# Minibinder mutations against a PaaI family thioesterase

The target was a PaaI family thioesterase from a Gammaproteobacteria bacterium.

Target sequence: MKDYAPAGSGENAVAVVFDKDSGVQQNLGYGIEVFGARGSCITLEVADIHLNRQGIVHGGILSLLLDVAMGYACSGKFSDDAQTPAITLSMSTSYLASVGSGKVIATGRVTGGGYKILFAEAVLTAESGVVIATSSGTMKRGG

Starting binder sequence: HSEEEDAAELERLMENFRRHFRTQLAIFQQNIAGFSPEQREEMLAQFFQEMEEIFELFIQDFLEEVEARRRAREASGGDDDQ

Modelled complex:
Amino acid sequence: MKDYAPAGSGENAVAVVFDKDSGVQQNLGYGIEVFGARGSCITLEVADIHLNRQGIVHGGILSLLLDVAMGYACSGKFSDDAQTPAITLSMSTSYLASVGSGKVIATGRVTGGGYKILFAEAVLTAESGVVIATSSGTMKRGG
Amino acid sequence: HSEEEDAAELERLMENFRRHFRTQLAIFQQNIAGFSPEQREEMLAQFFQEMEEIFELFIQDFLEEVEARRRAREASGGDDDQ
């Protein structure tokens, strides 16, 4: 099992784990870890339900993982327990490679912003290290 | 925070916004490169309008924080009517 914790988390990193976060998480099967203000890690074992007709992960699934990564990175910035929700105001995604199997990892981080309006970025990679897609977005504190 | 500290913070926040804007624009321009010049012009206008709305939210967010800090300073140090 690989540990995808953000930088600065090696010795005593404690993640908030979201196991039964939503119907979409339960149905698509991705894992969520939030490492406070340092960022988030979203993992998915690719399965048939994620694939398009060509046998590669649907671009919408890639975008969803990136959106979740950015949102939970913001939640970790908003509160220590990452319970404050983040609302996506906009996001832009670059699709750089395809993937059809194995584990994929989206890592999110806050890159700037104010207090209730945050800017975030996420990178989605295969276990091999290949960058599959990237996103940049603007998030708003919910609640 | 003093007014000098608020101005310095605003400058840092503006630089963060400029960087974010450039990233978003670069992605957007790549994504629309296959459209006609007329379509690209319209799509860019909508993108800039969206970025203006985000900028307004971002600036208002900062101004609200500054006002809250100003009121806190007055309540604790300068505006206590004994």

Every structure and binding outcome described here was predicted by computation, not measured.

## Phenylalanine 17 to threonine, histidine 20 to valine

The predicted effect of these first-helix mutations on binding was severely detrimental. Both original rings had rested against target Phe119, and His20 had also touched target Gly137 and hydrogen-bonded to target Thr138. The candidate could not be placed reliably on the target, perhaps because the shorter side chains left Phe119 uncovered. The starting design remained the baseline.

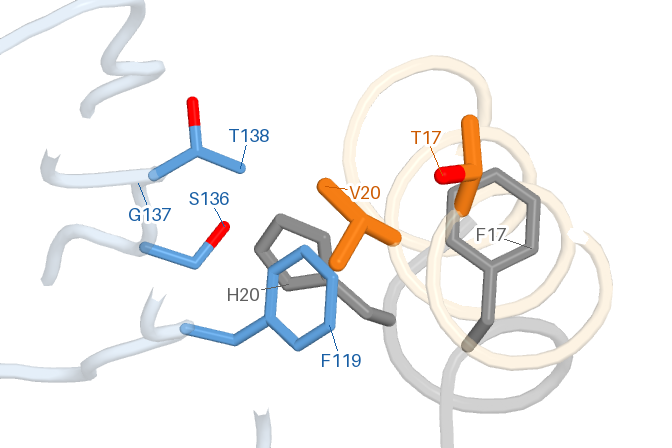
Phenylalanine 17 to threonine and histidine 20 to valine near target Phe119 and Thr138, with old side chains gray, new ones orange and target residues blue. The close-ups each come from a single predicted structure, whose polar contacts are dashed; the discussion ignores those that don't recur across predictions.

## Glutamine 24 to serine, asparagine 31 to leucine

This first-helix pair read as a loss for predicted binding and was dropped. Gln24 had hydrogen-bonded to target Ser92 while lying against target Ser136; the shorter serine bonded only to Ser136. Leu31 reached target Tyr95, where asparagine had merely grazed target Thr93, but that apparently did not compensate.

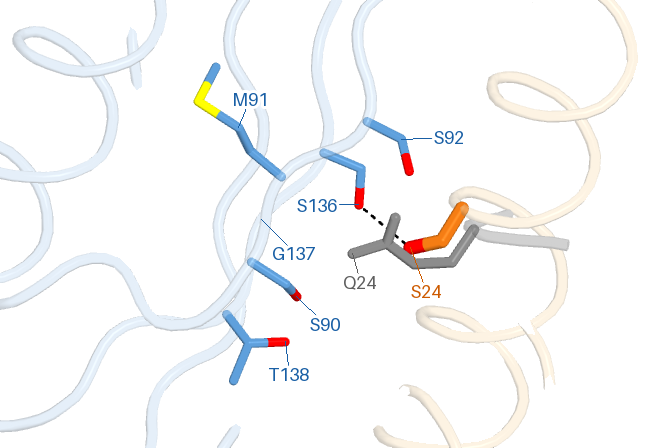
Glutamine 24 to serine beside target Ser92 and Ser136.

## Threonine 23 to asparagine, isoleucine 54 to histidine

For this candidate, predicted affinity declined sharply, and the baseline stood. Asn23 on the first helix gained a hydrogen bond to target Glu121. His54 on the second kept isoleucine's contact with target Thr138 and added target Leu89. Burying a polar ring may have been costly, and binder Asp61 no longer rested on target Ile117.

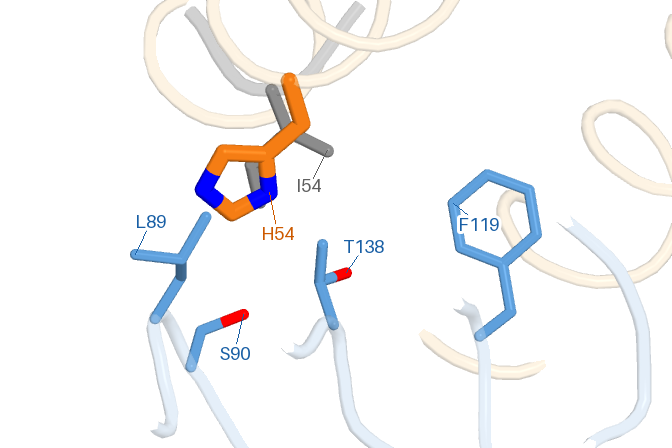
Isoleucine 54 to histidine beside target Leu89 and Thr138.

## Glutamate 50 to aspartate, glutamate 65 to isoleucine

With these second-helix mutations, the modelled binder gripped the target less well, so neither was kept. Position 50 made no lasting target contact in either form, and position 65 stayed against target Tyr115. The contacts did not explain the decline.

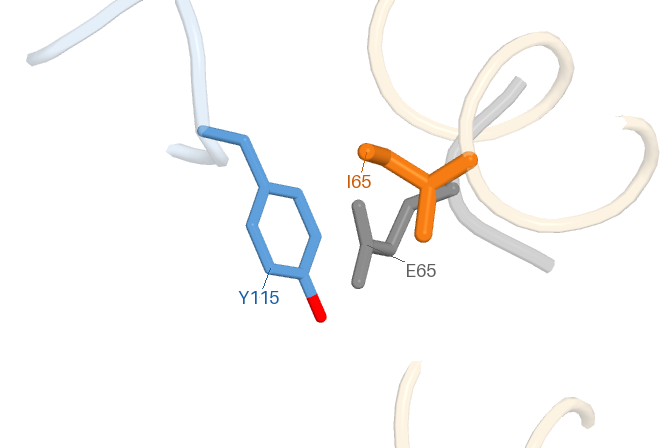
Glutamate 65 to isoleucine beside target Tyr115.

## Asparagine 16 to glutamine, asparagine 31 to glutamine

This candidate seemed, in the prediction, to bind about as strongly as the baseline, which was retained. Gln16 still lay against target Gly112, and the longer amides hydrogen-bonded to the target backbone, Gln16 at Gly113 and Gln31 at Thr93. Binder Glu64 gained a salt bridge to target Lys116, while binder Glu9 lost its bond to target Tyr115. The extra polar contacts brought no net benefit.

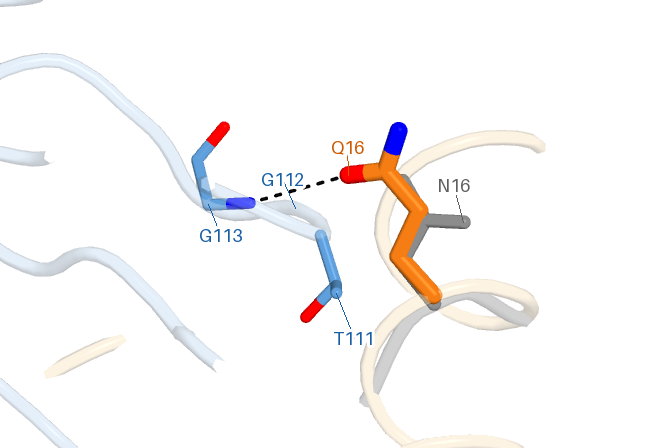
Asparagine 16 to glutamine beside target Gly112 and Gly113.

## Glutamate 50 to lysine, arginine 69 to asparagine

Computed binding deteriorated greatly after these second-helix mutations, and both were discarded. Lys50 reached the backbone of target Leu89 with a new hydrogen bond, while Asn69 gave up arginine's faint contact with target Tyr115. The Glu64 salt bridge again appeared as the Glu9 bond vanished, leaving the size of the drop unexplained.

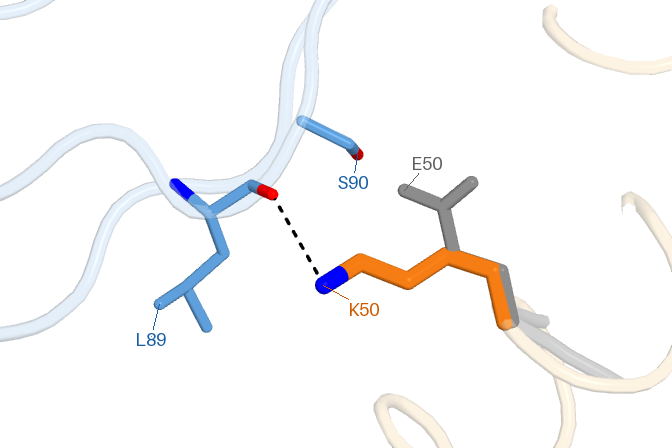
Glutamate 50 to lysine beside target Leu89 and Ser90.

## Phenylalanine 58 to histidine, aspartate 61 to histidine

The predicted effect of these two histidines was strongly detrimental, and the baseline held. On the second helix, Phe58 had covered target Gly113 and Phe119, while Asp61 had hydrogen-bonded to the backbone of target Tyr115, Lys116 and Ile117. No dependable binding arrangement emerged. A carboxylate is well suited to accepting bonds from a loop's backbone amides, a role histidine probably could not fill.

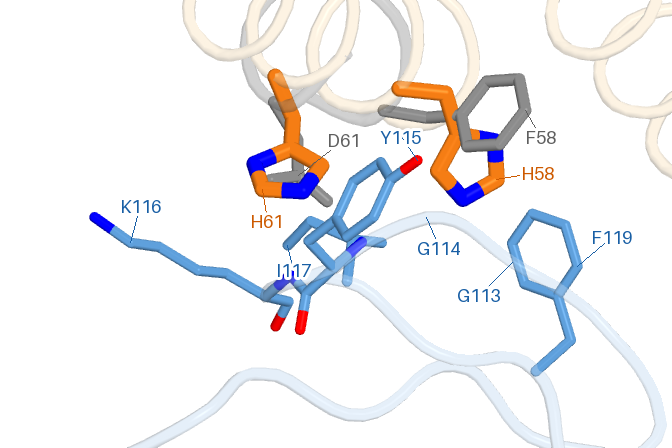
Phenylalanine 58 to histidine and aspartate 61 to histidine, laid onto the earlier design's pose near target Tyr115, Lys116, Ile117 and Phe119.

## Asparagine 16 to aspartate, isoleucine 27 to methionine

This first-helix pair read as a gain for predicted binding and became the baseline. Asp16 stayed against target Gly112, added target Phe119 and hydrogen-bonded to the backbone of target Gly113. Isoleucine had touched only target Ser92, whereas the longer, flexible Met27 also spread over target Thr93 and Ser135. Binder Gln24 picked up a bond to target Ser136. Either mutation could have driven the gain.

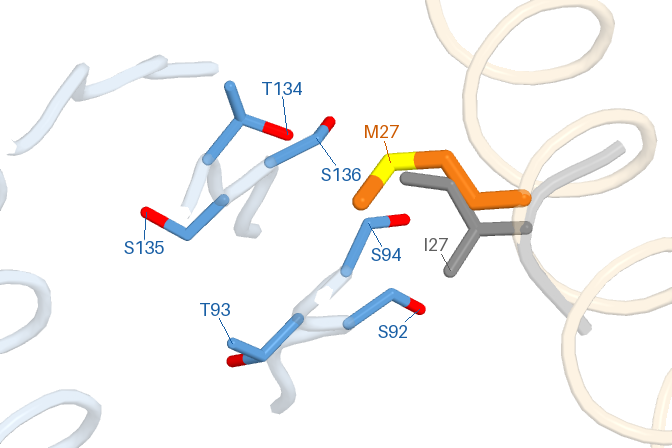
Isoleucine 27 to methionine over target Ser92, Thr93 and Ser135.

## Phenylalanine 58 to leucine, glutamate 65 to histidine

For this candidate, predicted affinity improved, and both mutations were carried forward. Leu58 met the same target residues as phenylalanine (Gly113, Ile117 and Phe119), and His65 stayed on target Tyr115. Binder Leu57 regained a contact with target Ile117 that had lapsed in the previous step. The smaller hydrophobic side chain may have let the second helix settle more snugly.

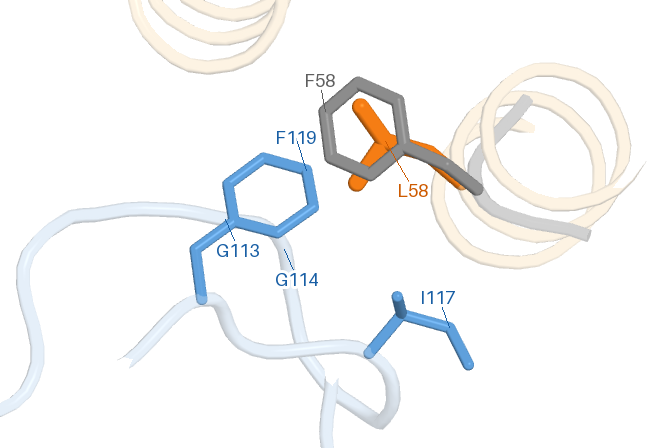
Phenylalanine 58 to leucine among target Gly113, Ile117 and Phe119.

## Histidine 20 to phenylalanine, threonine 23 to alanine

With these mutations, the modelled binder held the target less firmly, and they were dropped. Phe20 still covered target Phe119 and Gly137 but could not hydrogen-bond to target Thr138, suggesting that histidine offered more than bulk. Position 23 remained marginal, and binder Arg19 lost its bond to the backbone of target Thr111.

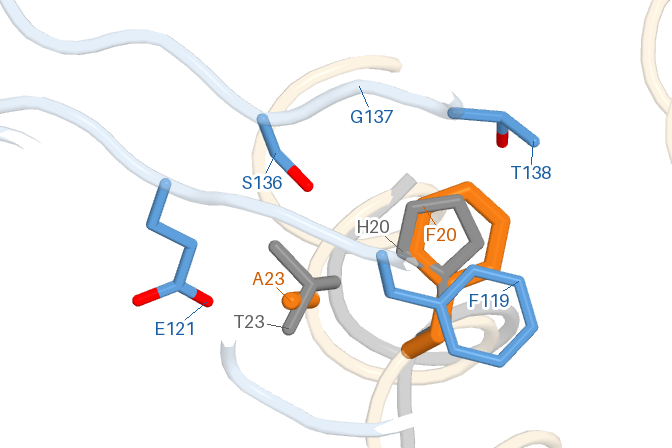
Histidine 20 to phenylalanine and threonine 23 to alanine near target Phe119, Glu121 and Thr138.

## Glutamate 56 to arginine, histidine 65 to glutamine

Predicted binding seemed about as strong for this candidate as for the baseline, which stayed in place. Position 56 on the second helix had no persistent target contact with either charge. Gln65 lay against target Tyr115 as histidine had, so a ring did not appear necessary there.

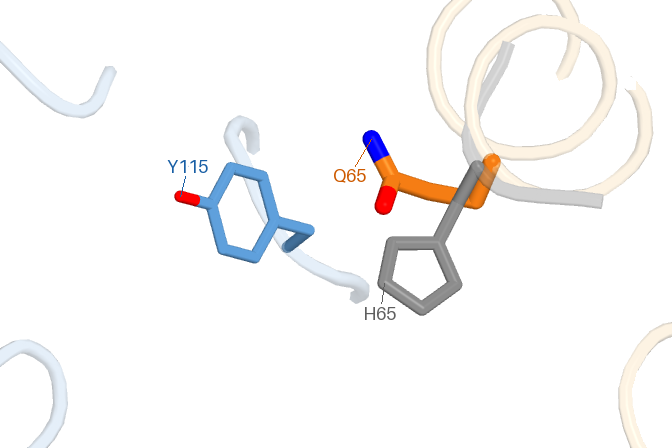
Histidine 65 to glutamine beside target Tyr115.

## Aspartate 16 to histidine, leucine 57 to phenylalanine

Computed binding deteriorated after these mutations, and neither was adopted. His16 reproduced aspartate's contacts, and Phe57 added target Leu89 to leucine's contact with target Ile117. Binder Arg19 again lost its backbone bond. The larger rings may have fitted less comfortably, though the contacts gave no clear cause.

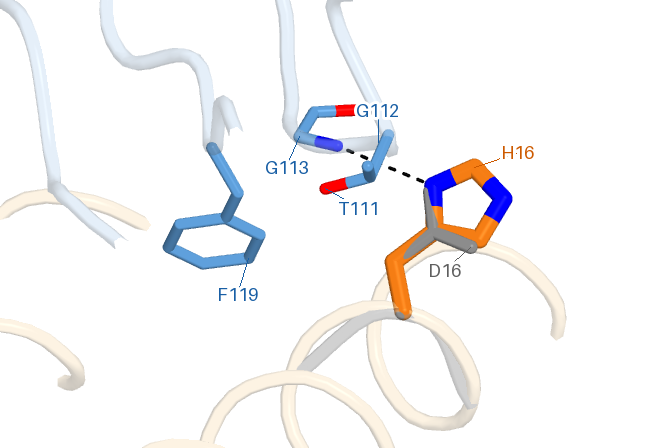
Aspartate 16 to histidine near target Gly112, Gly113 and Phe119.

## Leucine 57 to isoleucine, aspartate 61 to leucine

The predicted effect of this pair was highly detrimental, leaving the baseline unchanged. Ile57 slipped off target Ile117 and only brushed target Leu89. Leu61 still touched target Lys116 and Ile117, but its hydrocarbon side chain could accept no hydrogen bonds, probably leaving the loop's backbone amides without a partner.

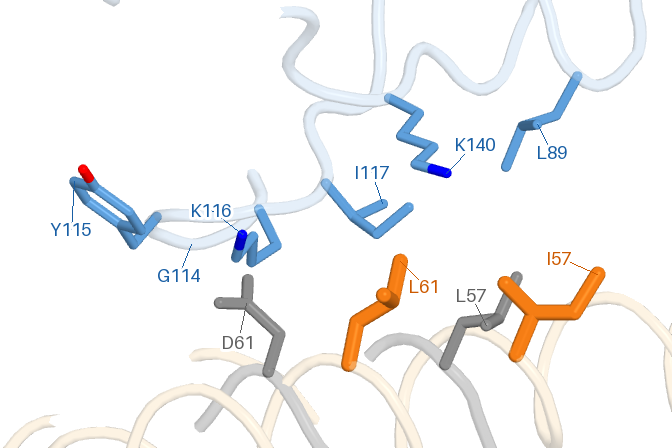
Leucine 57 to isoleucine and aspartate 61 to leucine near target Leu89, Lys116 and Ile117.

## Arginine 12 to glutamine, leucine 57 to asparagine

These mutations read as a loss for predicted binding and were set aside. Position 12 on the first helix made no lasting target contact before or after. The polar Asn57 hardly reached target Ile117, and binder Asp61 also stopped resting on it, pointing to weaker coverage of that hydrophobic side chain.

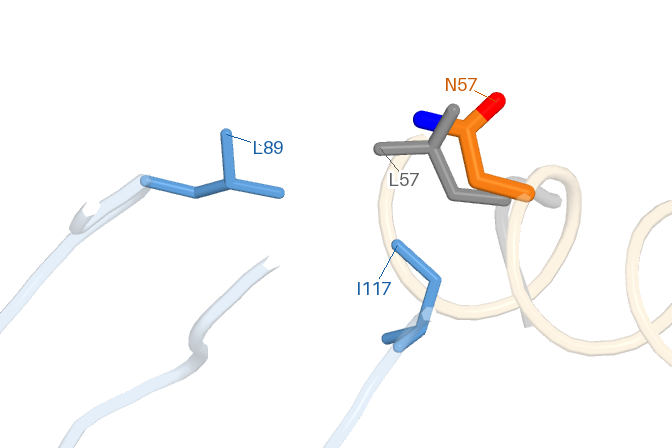
Leucine 57 to asparagine near target Leu89 and Ile117.

## Leucine 58 to alanine, aspartate 61 to glycine

For this candidate, predicted affinity declined, so the baseline was kept. Ala58 retained target Ile117 but fell short of target Gly113 and Phe119. Gly61, lacking a side chain, lost aspartate's hydrogen bonds to the target loop. Both hydrophobic and polar anchoring had thinned.

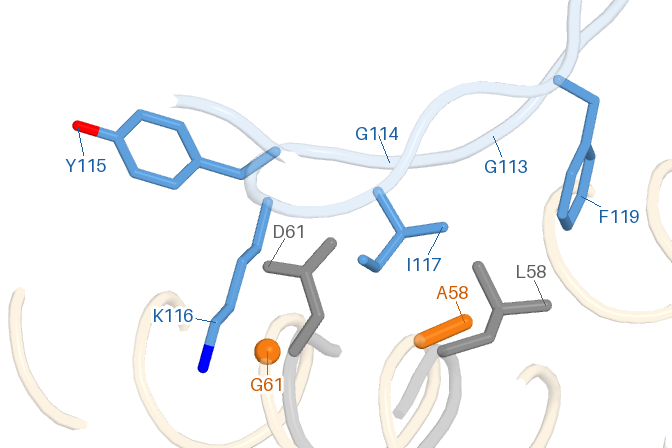
Leucine 58 to alanine and aspartate 61 to glycine near target Gly113, Lys116, Ile117 and Phe119.

## Arginine 19 to asparagine, aspartate 61 to alanine

With these mutations, the modelled grip on the target weakened, and both were dropped. Asn19 on the first helix no longer reached the backbone of target Thr111. Ala61 touched only target Lys116 and formed no hydrogen bonds, again suggesting that this loop needed the carboxylate.

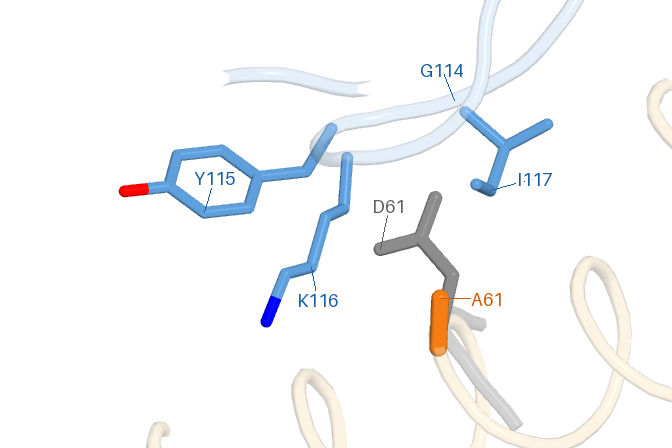
Aspartate 61 to alanine beside target Tyr115, Lys116 and Ile117.

## Methionine 27 to threonine, histidine 65 to phenylalanine

This candidate seemed to bind less strongly than the baseline in the prediction and was not kept. Thr27 touched only target Ser92, giving up target Thr93 and Ser135, while Phe65 stayed on target Tyr115. The lost reach at position 27 was the more visible explanation.

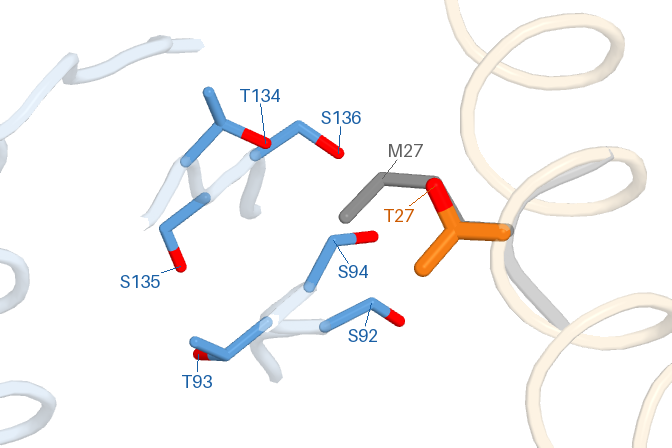
Methionine 27 to threonine over target Ser92, Thr93 and Ser135.

## Glutamate 56 to arginine, arginine 69 to methionine

Computed binding remained comparable after these mutations, and the baseline stood. Arg56 again found no steady partner, and Met69 lost only a glancing contact with target Tyr115, consistent with both positions being peripheral.

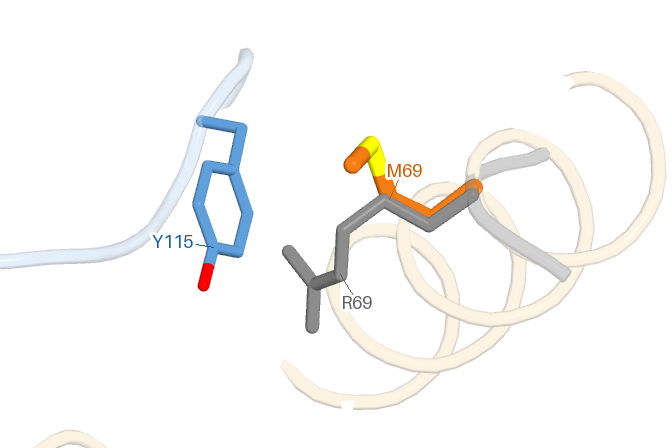
Arginine 69 to methionine near target Tyr115.

## The final design and what the target wants

The best design carried Asp16, Met27, Leu58 and His65. It was predicted to bind far better than the starting design, with a confidently modelled interface.

Final binder sequence: HSEEEDAAELERLMEDFRRHFRTQLAMFQQNIAGFSPEQREEMLAQFFQEMEEIFELLIQDFLEHVEARRRAREASGGDDDQ

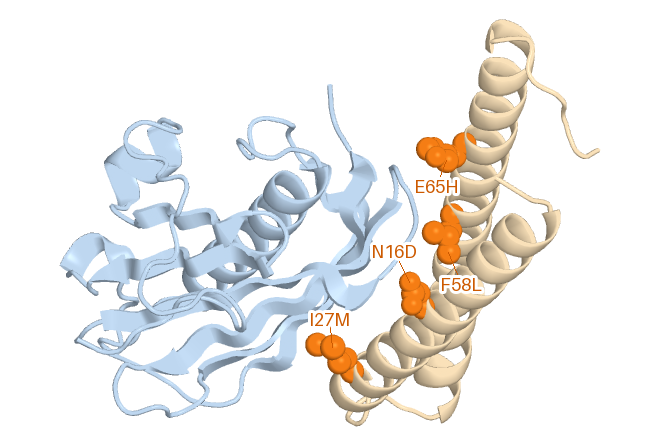
The whole final complex, with the target pale blue, the binder pale orange and side chains that differ from the start as orange spheres.

Mutations always came in pairs, so single-position preferences were inferences. The predictions favored hydrophobic cover for target Phe119 and Ile117 from binder Phe17, Leu57 and Leu58, with Ile54 against target Thr138. Around that core they favored well-placed hydrogen bonding: Asp61 to the backbone of target Tyr115 through Ile117, Asp16 and Arg19 to the backbone of target Gly113 and Thr111, His20 to target Thr138, and Gln24 to target Ser92 and Ser136. A long, flexible side chain suited position 27. Histidine or glutamine served at 65, and position 56 tolerated either charge.

The predictions disfavored every candidate that replaced Asp61, His20, Leu57 or Glu50, as well as those with small or polar residues at 17 and 58. Extra hydrogen bonds or salt bridges at the rim were not, by themselves, a sign of better predicted binding.